# Side-chain changes in a nanobody designed against YtrA

The starting design was a 121-residue nanobody (VHH) modelled against YtrA, an HTH-type transcriptional repressor from Bacillota, which it met mainly through CDR2. All structures and binding outcomes described here were predicted by computation, and none was measured.

Target sequence: MQLKDQIKCAIATGRLRPGEQLPTVRQLAVELRINPNTVSRVYSELEREGLLATRQGKGSFVQEKNVVSPALPVLEKLIDDLLVRALELGFSIDQVMDILQKKVKEAEPIGPEKGKRE

Starting nanobody: QVQLQESGGGLVQPGGSLRLSCAASGRLGGILSVSWFRQAPGKEREFVAVAGWRFGLIFYADSVQGRFTVSRDDAKNTVYLQMNSLKPEDTAVYYCAILRRISDDDLEEYWGQGTQVTVSS

Folding the sequences together gives this model.
């Protein structure tokens, strides 16, 4: 699911911070030119996954608590596997970091300060 | 009041790549999203991709997902469409559009003039 994955990425990269309020279903549907029902379903799914919390009358928010303790070992293992696989494919750690940084930059509205100087 | 200029189109072989640019100028406050559309000869204009402005949320048409990538350079007020693994069916005039909030209840949409992409052997 494209929108669901995009919101997860925004949370992971810090574009959406813990406790931050998401646009309402209607607002986001207008901004992205998509069906409000799609937005509503995605918000509900992310809430069931523990990434969003709904406050009655106030909307949807990024989960404030760092609930990564059950999931942190899983993430660490995924990153370990990524690094091993990248090295097996012939990429250096520097190349992996460059690719990761580029992907994070493509999701942000503003480039890094260092890039601006060049 | 907002001007959009697409560039980067051209002729490319199937499987090739192109990077389109959409440079924006004028009064750019209140942008909600930037979109890419395309129109092939004899067909209706179709959605390609949209990038929400505040949080960078991106949505692609199914036909281009995995092949096209949207990015932006806020210092240059420019949005890019990187098109990889191009197919003859991607041949079209590509347009960028900005959705801008003027007031709480007033939205305006601005369009560029388009750039031609032709995928042919």
């Amino acid at each position: 699911m494209q929108l669901k994955d995009q919101i997860k990425c925004a949370i992971a990269t810090g574009r959406l911070r813990p406790g931050e309020q998401l646009p309402t279903v209607r607002q986001l549907a207008v901004e992205l030119r998509i069906n409000p029902n799609t937005v509503s379903r995605v918000y509900s799914e992310l809430e069931r996954e523990g990434l969003l919390a709904t406050r009655q009358g106030k909307g949807s928010f990024v989960q404030e608590k760092n609930v990564v303790s059950p999931a942190l070992p899983v993430l660490e293992k995924l990153i370990d596997d990524l690094l091993v696989r990248a090295l097996e494919l012939g990429f250096s750690i520097d190349q992996v970091m460059d690719i990761l940084q580029k992907k994070v930059k493509e999701a942000e509205p503003i480039g890094p300060e260092k890039g601006k100087r060049e | 009041q907002v001007q959009l200029q697409e560039s980067g189109g051209g002729l490319v072989q199937p499987g090739g790549s192109l990077r389109l640019s959409c440079a924006a100028s004028g009064r750019l406050g209140g942008i909600l999203s930037v979109s890419w559309f395309r129109q092939a000869p004899g067909k209706e204009r179709e959605f390609v991709a949209v990038a929400g402005w505040r949080f960078g949320l991106i949505f692609y048409a199914d036909s281009v997902q995995g092949r096209f990538t949207v990015s932006r350079d806020d210092a240059k007020n420019t949005v890019y469409l990187q098109m990889n693994s191009l197919k003859p069916e991607d041949t079209a005039v590509y347009y960028c559009a900005i959705l801008r909030r003027i007031s709480d209840d007033d939205l305006e949409e601005y369009w560029g003039q388009g750039t031609q992409v032709t995928v042919s052997s």

Residues are numbered sequentially along each chain, without an antibody numbering scheme. In CDR2, binder L57 lay against target Q6, I7 and L28, while binder R54 and F55 reached the region around target L16, E20 and P23. CDR1 touched target E31. Binder S35, F37 and E109 gathered around target R33, and the framework residues Y60 and Q65 met target Q2.

Each variant was made from the best design so far, called the reference, and ranked against it. The starting design was the initial reference, and changes were carried forward only where stated.

## 1. F59A

Binder F59, in CDR2, rested against target Q2 and I34. With alanine there, the variant ranked worse, and it could not be placed reliably on the target. The aromatic ring probably supplied packing that a methyl group could not replace.

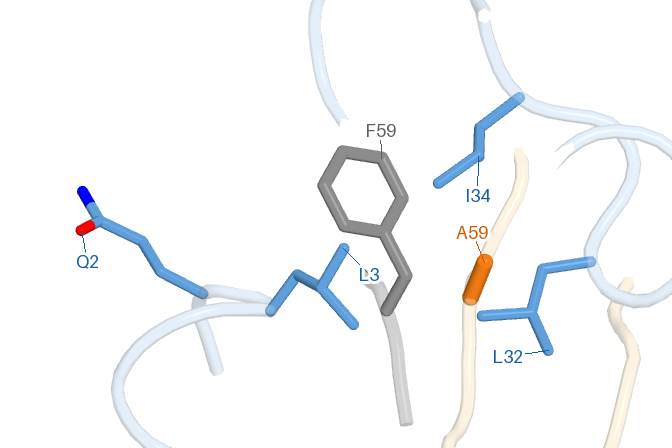
F59A near target Q2, L3 and I34, with the old side chain in gray, the new one in orange and target residues in blue. The close-ups each come from a single predicted structure, whose polar contacts are dashed; the text follows the consensus of the predictions, so the two can differ.

## 2. S35G/R54Y

Binder S35 hydrogen-bonded to target R33, and binder R54 formed a salt bridge with target E20. Changing them to glycine and tyrosine gave a worse ranking.

Binder G35 made no stable contact, and Y54 only grazed target E31, P112 and G115. The nanobody shifted, bringing its W53 against target P112 and its R72 against target I110, while its G56 lost a backbone hydrogen bond to target R15. The added packing apparently did not repay the lost polar contacts.

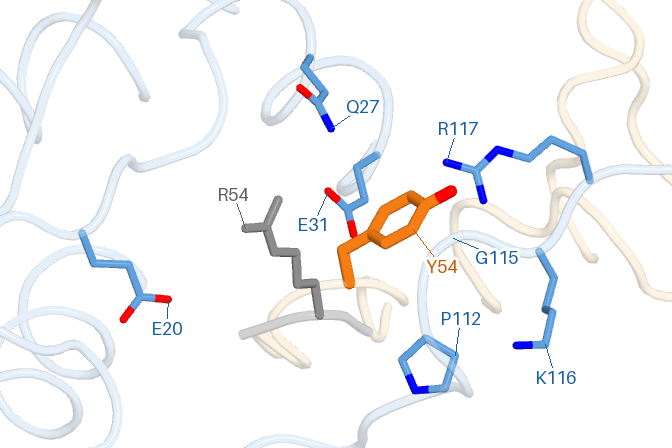
R54Y with target E20, E31, P112 and G115.

## 3. S33A/G52A

Alanine replaced both binder S33, which hydrogen-bonded to the backbone of target E31, and binder G52, which lightly brushed target L32. The variant ranked far worse and yielded no dependable binding geometry. Loss of the hydroxyl, crowding at position 52, or both could have been responsible.

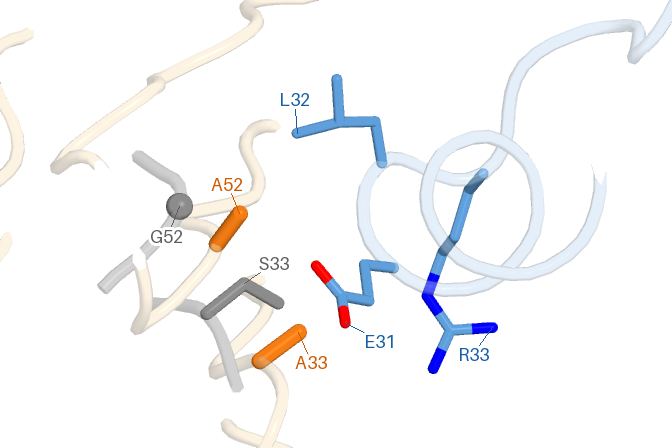
S33A and G52A beside target E31, L32 and R33.

## 4. L32P/S33T

Both changed CDR1 residues had contacted target E31, binder L32 by packing and S33 by a hydrogen bond. The proline and threonine pair ranked far worse, and its placement was uncertain. Threonine keeps a hydroxyl, but its extra methyl group or the backbone restriction of proline may have misaligned the loop.

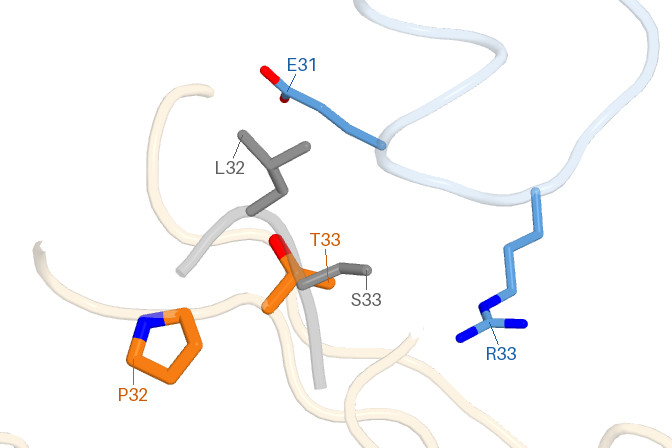
L32P and S33T near target E31 and R33, overlaid on the reference pose.

## 5. G52A/L57I

Binder G52, at the edge of target L32, became alanine, and binder L57, nestled among target Q6, I7 and L28, became isoleucine. This combination ranked far worse. No trustworthy complex emerged. Sharing G52A with variant 3 cast suspicion on that change, although isoleucine branches closer to the backbone than leucine and may also have fitted poorly.

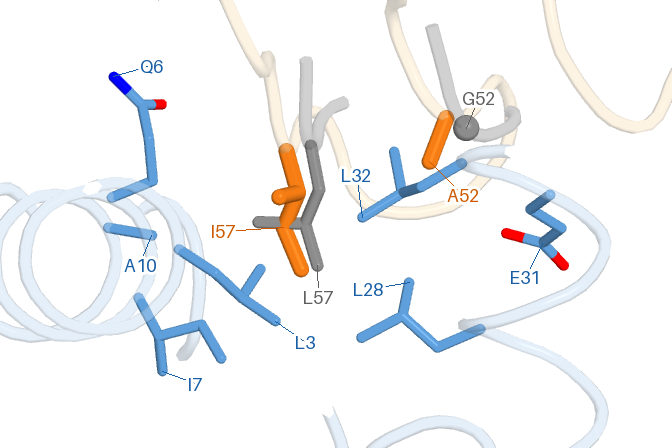
G52A and L57I with target Q6, I7, L28 and L32.

## 6. G56D/E109Y

The backbone of binder G56 hydrogen-bonded to target R15, and binder E109, in CDR3, formed a salt bridge with target R33. With aspartate and tyrosine in their places, the design ranked far worse, and its contacts could not be assigned. Tyrosine cannot preserve the charge pairing, and aspartate may have strained a loop suited to glycine.

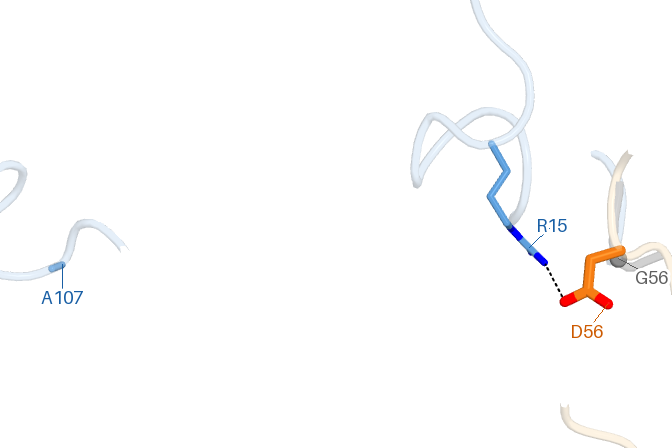
G56D with target R15 and A107.

## 7. G52F/I58S

Phenylalanine replaced binder G52, which scarcely reached target L32, and serine replaced binder I58, whose backbone hydrogen-bonded to target Q6. The result ranked far worse, with no well-defined position on the target. Serine can in principle keep a backbone bond, so the bulky ring seemed the likelier cause, though the two changes were not separated.

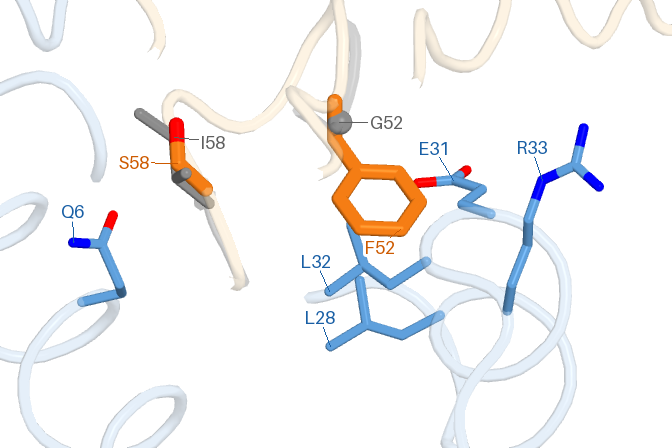
G52F and I58S near target Q6, L28 and L32, overlaid on the reference pose.

## 8. L57N/L99G

Two binder leucines were changed: L57, which contacted target Q6, I7 and L28, and L99 in CDR3, which leaned on target V30. The variant ranked far worse and could not be positioned with confidence. A polar amide at one site and no side chain at the other probably removed too much hydrophobic packing.

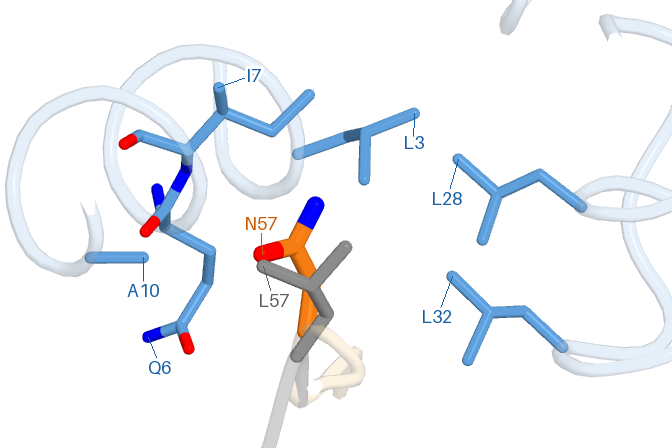
L57N among target Q6, I7 and L28, overlaid on the reference pose.

## 9. S33G/G56D

This variant altered two hydrogen-bonding positions, binder S33 (to the backbone of target E31) and binder G56 (to target R15). It ranked worse, and the modelled complex was unreliable. Glycine removed the serine hydroxyl, while aspartate may have restricted the CDR2 backbone. Either could account for the decline.

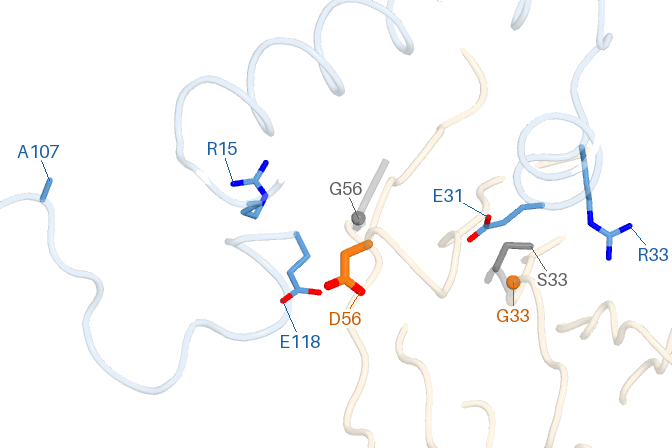
S33G and G56D with target R15, E31 and R33.

## 10. F55V

Binder F55 spread across target L16, E20 and P23, and its backbone hydrogen-bonded to target R15. Valine ranked worse in its place. The nanobody moved, and V55 kept only the contact with target L16. The short, branched side chain probably could not span the patch from target L16 to P23.

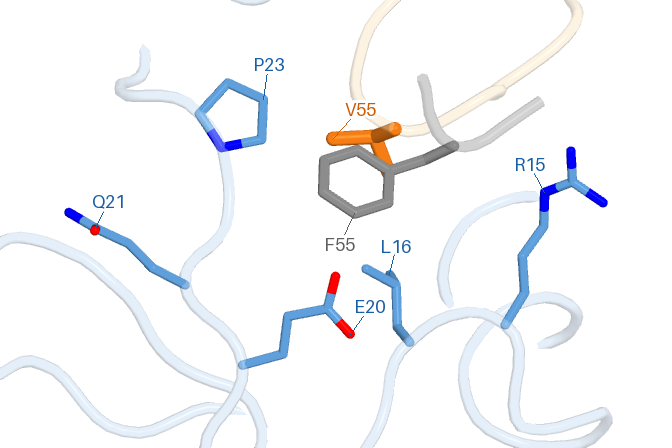
F55V with target R15, L16, E20 and P23.

## 11. W53R/I58T

Binder W53, which had no consistent target contact, became arginine, and binder I58, bonded through its backbone to target Q6, became threonine. The variant ranked about the same as the reference and was not retained.

In a shifted pose, binder R53 also lacked a steady partner. T58 kept the backbone bond and added a side-chain hydrogen bond to target Q6. That bond may have been worth little here, or W53R may have offset it.

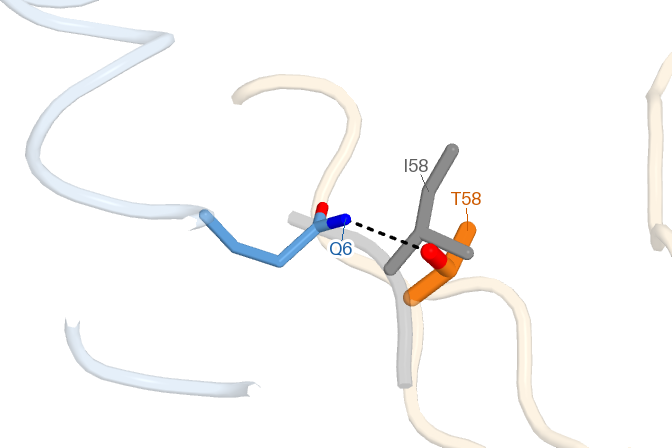
I58T beside target Q6.

## 12. A51T/L57H

Threonine replaced binder A51, which made no lasting target contact, and histidine replaced binder L57, which sat against target Q6, I7 and L28. A far worse ranking followed, without a credible binding pose. As in variant 8, a polar side chain may have suited this largely hydrophobic site poorly, although A51T could also have disturbed CDR2.

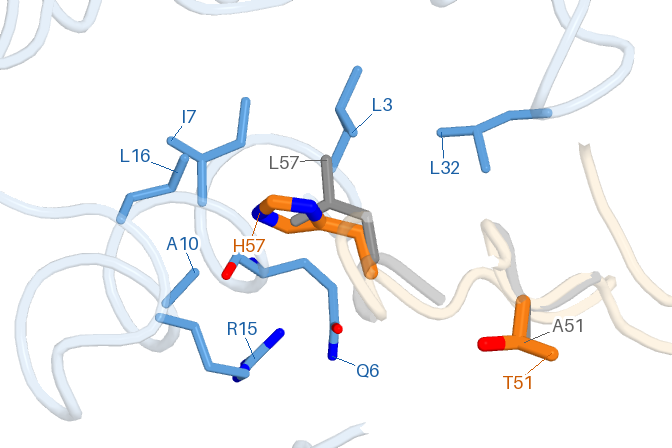
A51T and L57H near target L3, Q6, I7 and L32, overlaid on the reference pose.

## 13. L32R/G56S

Binder L32, lying against target E31, became arginine, and binder G56, bonded through its backbone to target R15, became serine. Together they ranked worse.

Binder R32 kept the packing and added a salt bridge to target E31, but S56 only skimmed target Q6, A10 and R15. As the pose moved, binder F59 gained packing with target L3, and binder Q65 lost its packing with target Q2. Disruption around position 56 may have outweighed the new charge pair.

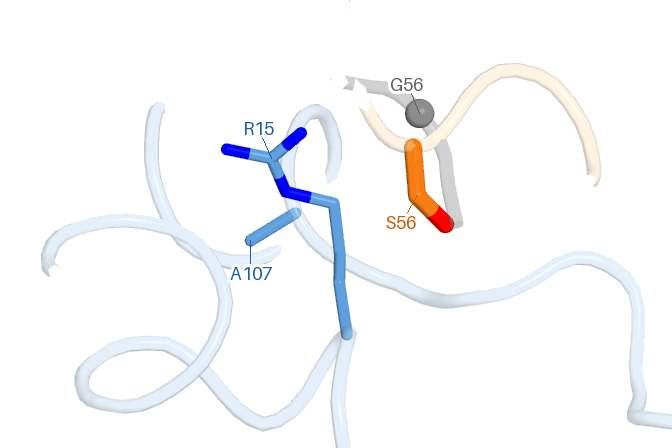
G56S with target R15 and A107.

## 14. S33Y

Binder S33, the hydrogen-bond partner of the target E31 backbone, was changed alone to tyrosine. The variant ranked far worse, and no convincing arrangement was found. Tyrosine carries its hydroxyl at the end of a large ring, which probably could not fit where serine approached the target backbone.

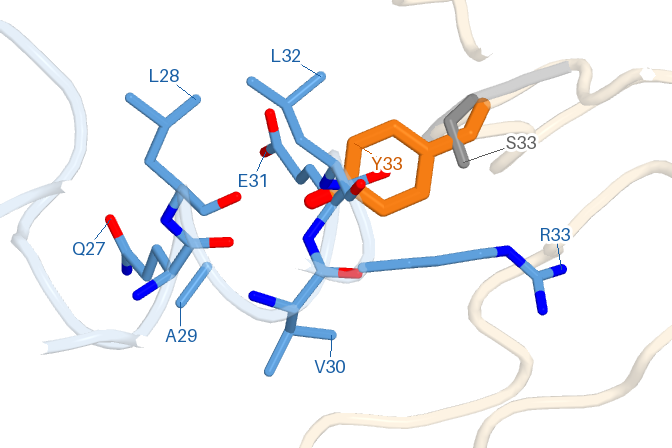
S33Y near target V30, E31, L32 and R33, overlaid on the reference pose.

## 15. R54T/F55L

Threonine replaced binder R54, the salt-bridge partner of target E20. Leucine replaced binder F55, which covered target L16, E20 and P23 and made a backbone bond to target R15. This variant ranked better and became the reference.

The pose shifted, and binder T54 packed against target P23 and hydrogen-bonded to target E31 through both backbone and side chain. Binder L55 still spanned target L16 and P23, unlike valine in variant 10, and binder W53 gained a backbone bond to target E31. The new bonds apparently outweighed losing the salt bridge and the bonds from positions 55 and 56 to target R15, although neither change could be credited alone.

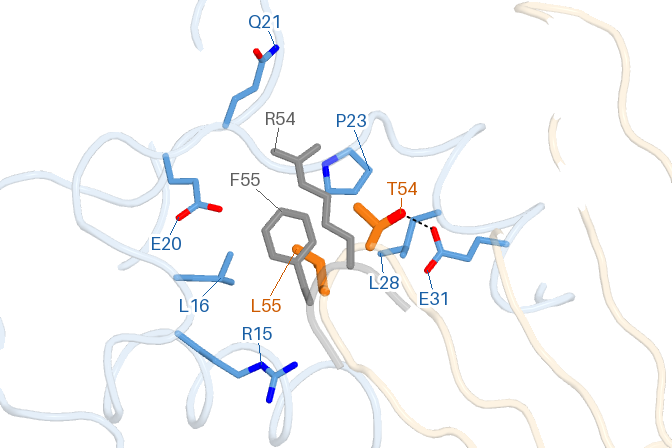
R54T and F55L with target L16, E20, P23 and E31.

## 16. I58T

In the reference carrying R54T/F55L, binder I58 still hydrogen-bonded to target Q6 through its backbone. Threonine ranked better, and the change was carried forward.

Binder T58 added a side-chain hydrogen bond to target Q6, and an adjustment of the pose brought binder L57 against target L3. The hydroxyl probably helped by pairing with the glutamine, which isoleucine's side chain cannot do. The lack of a gain in variant 11 may have reflected either W53R or the different residues at positions 54 and 55.

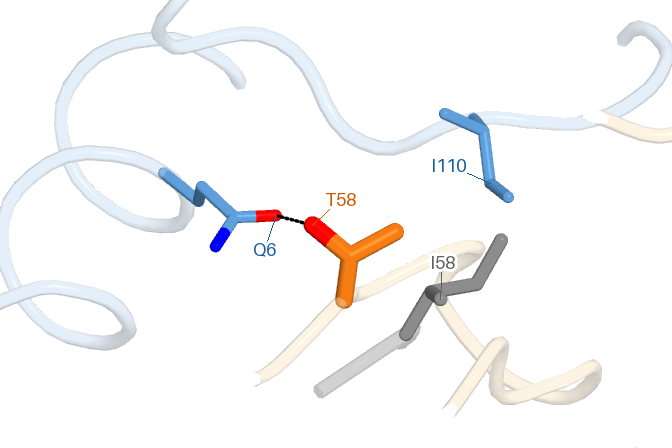
I58T with target Q6 and I110.

## 17. G56F

In the R54T/F55L/I58T reference, binder G56 made only glancing contact with target Q6, P109 and I110. Introducing phenylalanine made the design rank far worse.

Binder F56 merely brushed target Q6, R15 and E113. The nanobody shifted, losing the packing of its T54 with target P23 and of its F59 with target L3. The ring seemed to displace useful contacts without finding a site of its own.

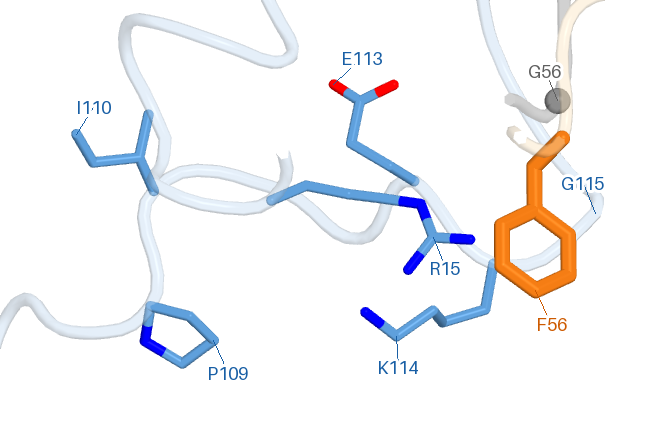
G56F with target R15, P109, I110 and E113.

## The final design and what the target favors

The best design was variant 16, carrying R54T/F55L/I58T. It ranked far better than the starting design, and its interface was predicted with moderate confidence.

Final nanobody: QVQLQESGGGLVQPGGSLRLSCAASGRLGGILSVSWFRQAPGKEREFVAVAGWTLGLTFYADSVQGRFTVSRDDAKNTVYLQMNSLKPEDTAVYYCAILRRISDDDLEEYWGQGTQVTVSS

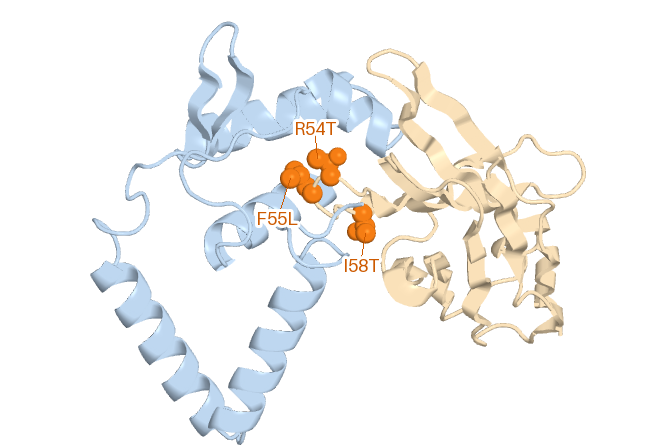
The final complex, with the target in pale blue, the binder in pale orange and the side chains changed from the start as orange spheres.

The predictions favored a CDR2 that combined hydrophobic packing with short hydrogen-bonding side chains. Binder L57 lay at the center, against target L3, Q6, I7, L28 and L32. Binder F59 covered target Q2, L3 and I34, and binder L55 bridged target L16 and P23. Threonines at binder positions 54 and 58 bonded to target E31 and Q6, respectively, although only the benefit of T58 was isolated.

Outside CDR2, the favored design kept a small hydroxyl side chain at binder position 33 for the target E31 backbone. It also kept binder S35, F37 and E109 around target R33, binder L99 against target V30, and binder Y60 and Q65 at target Q2. These supporting residues were changed only in pairs or not at all, so their individual importance remained uncertain.

The predictions argued most directly against large rings at binder positions 33 and 56, and against shrinking position 55 to valine or position 59 to alanine. Paired changes further suggested keeping glycine at 52 and 56 and avoiding polar or differently branched replacements for L57. A position with little target contact was not necessarily free to change, since every variant that replaced either of those glycines ranked worse.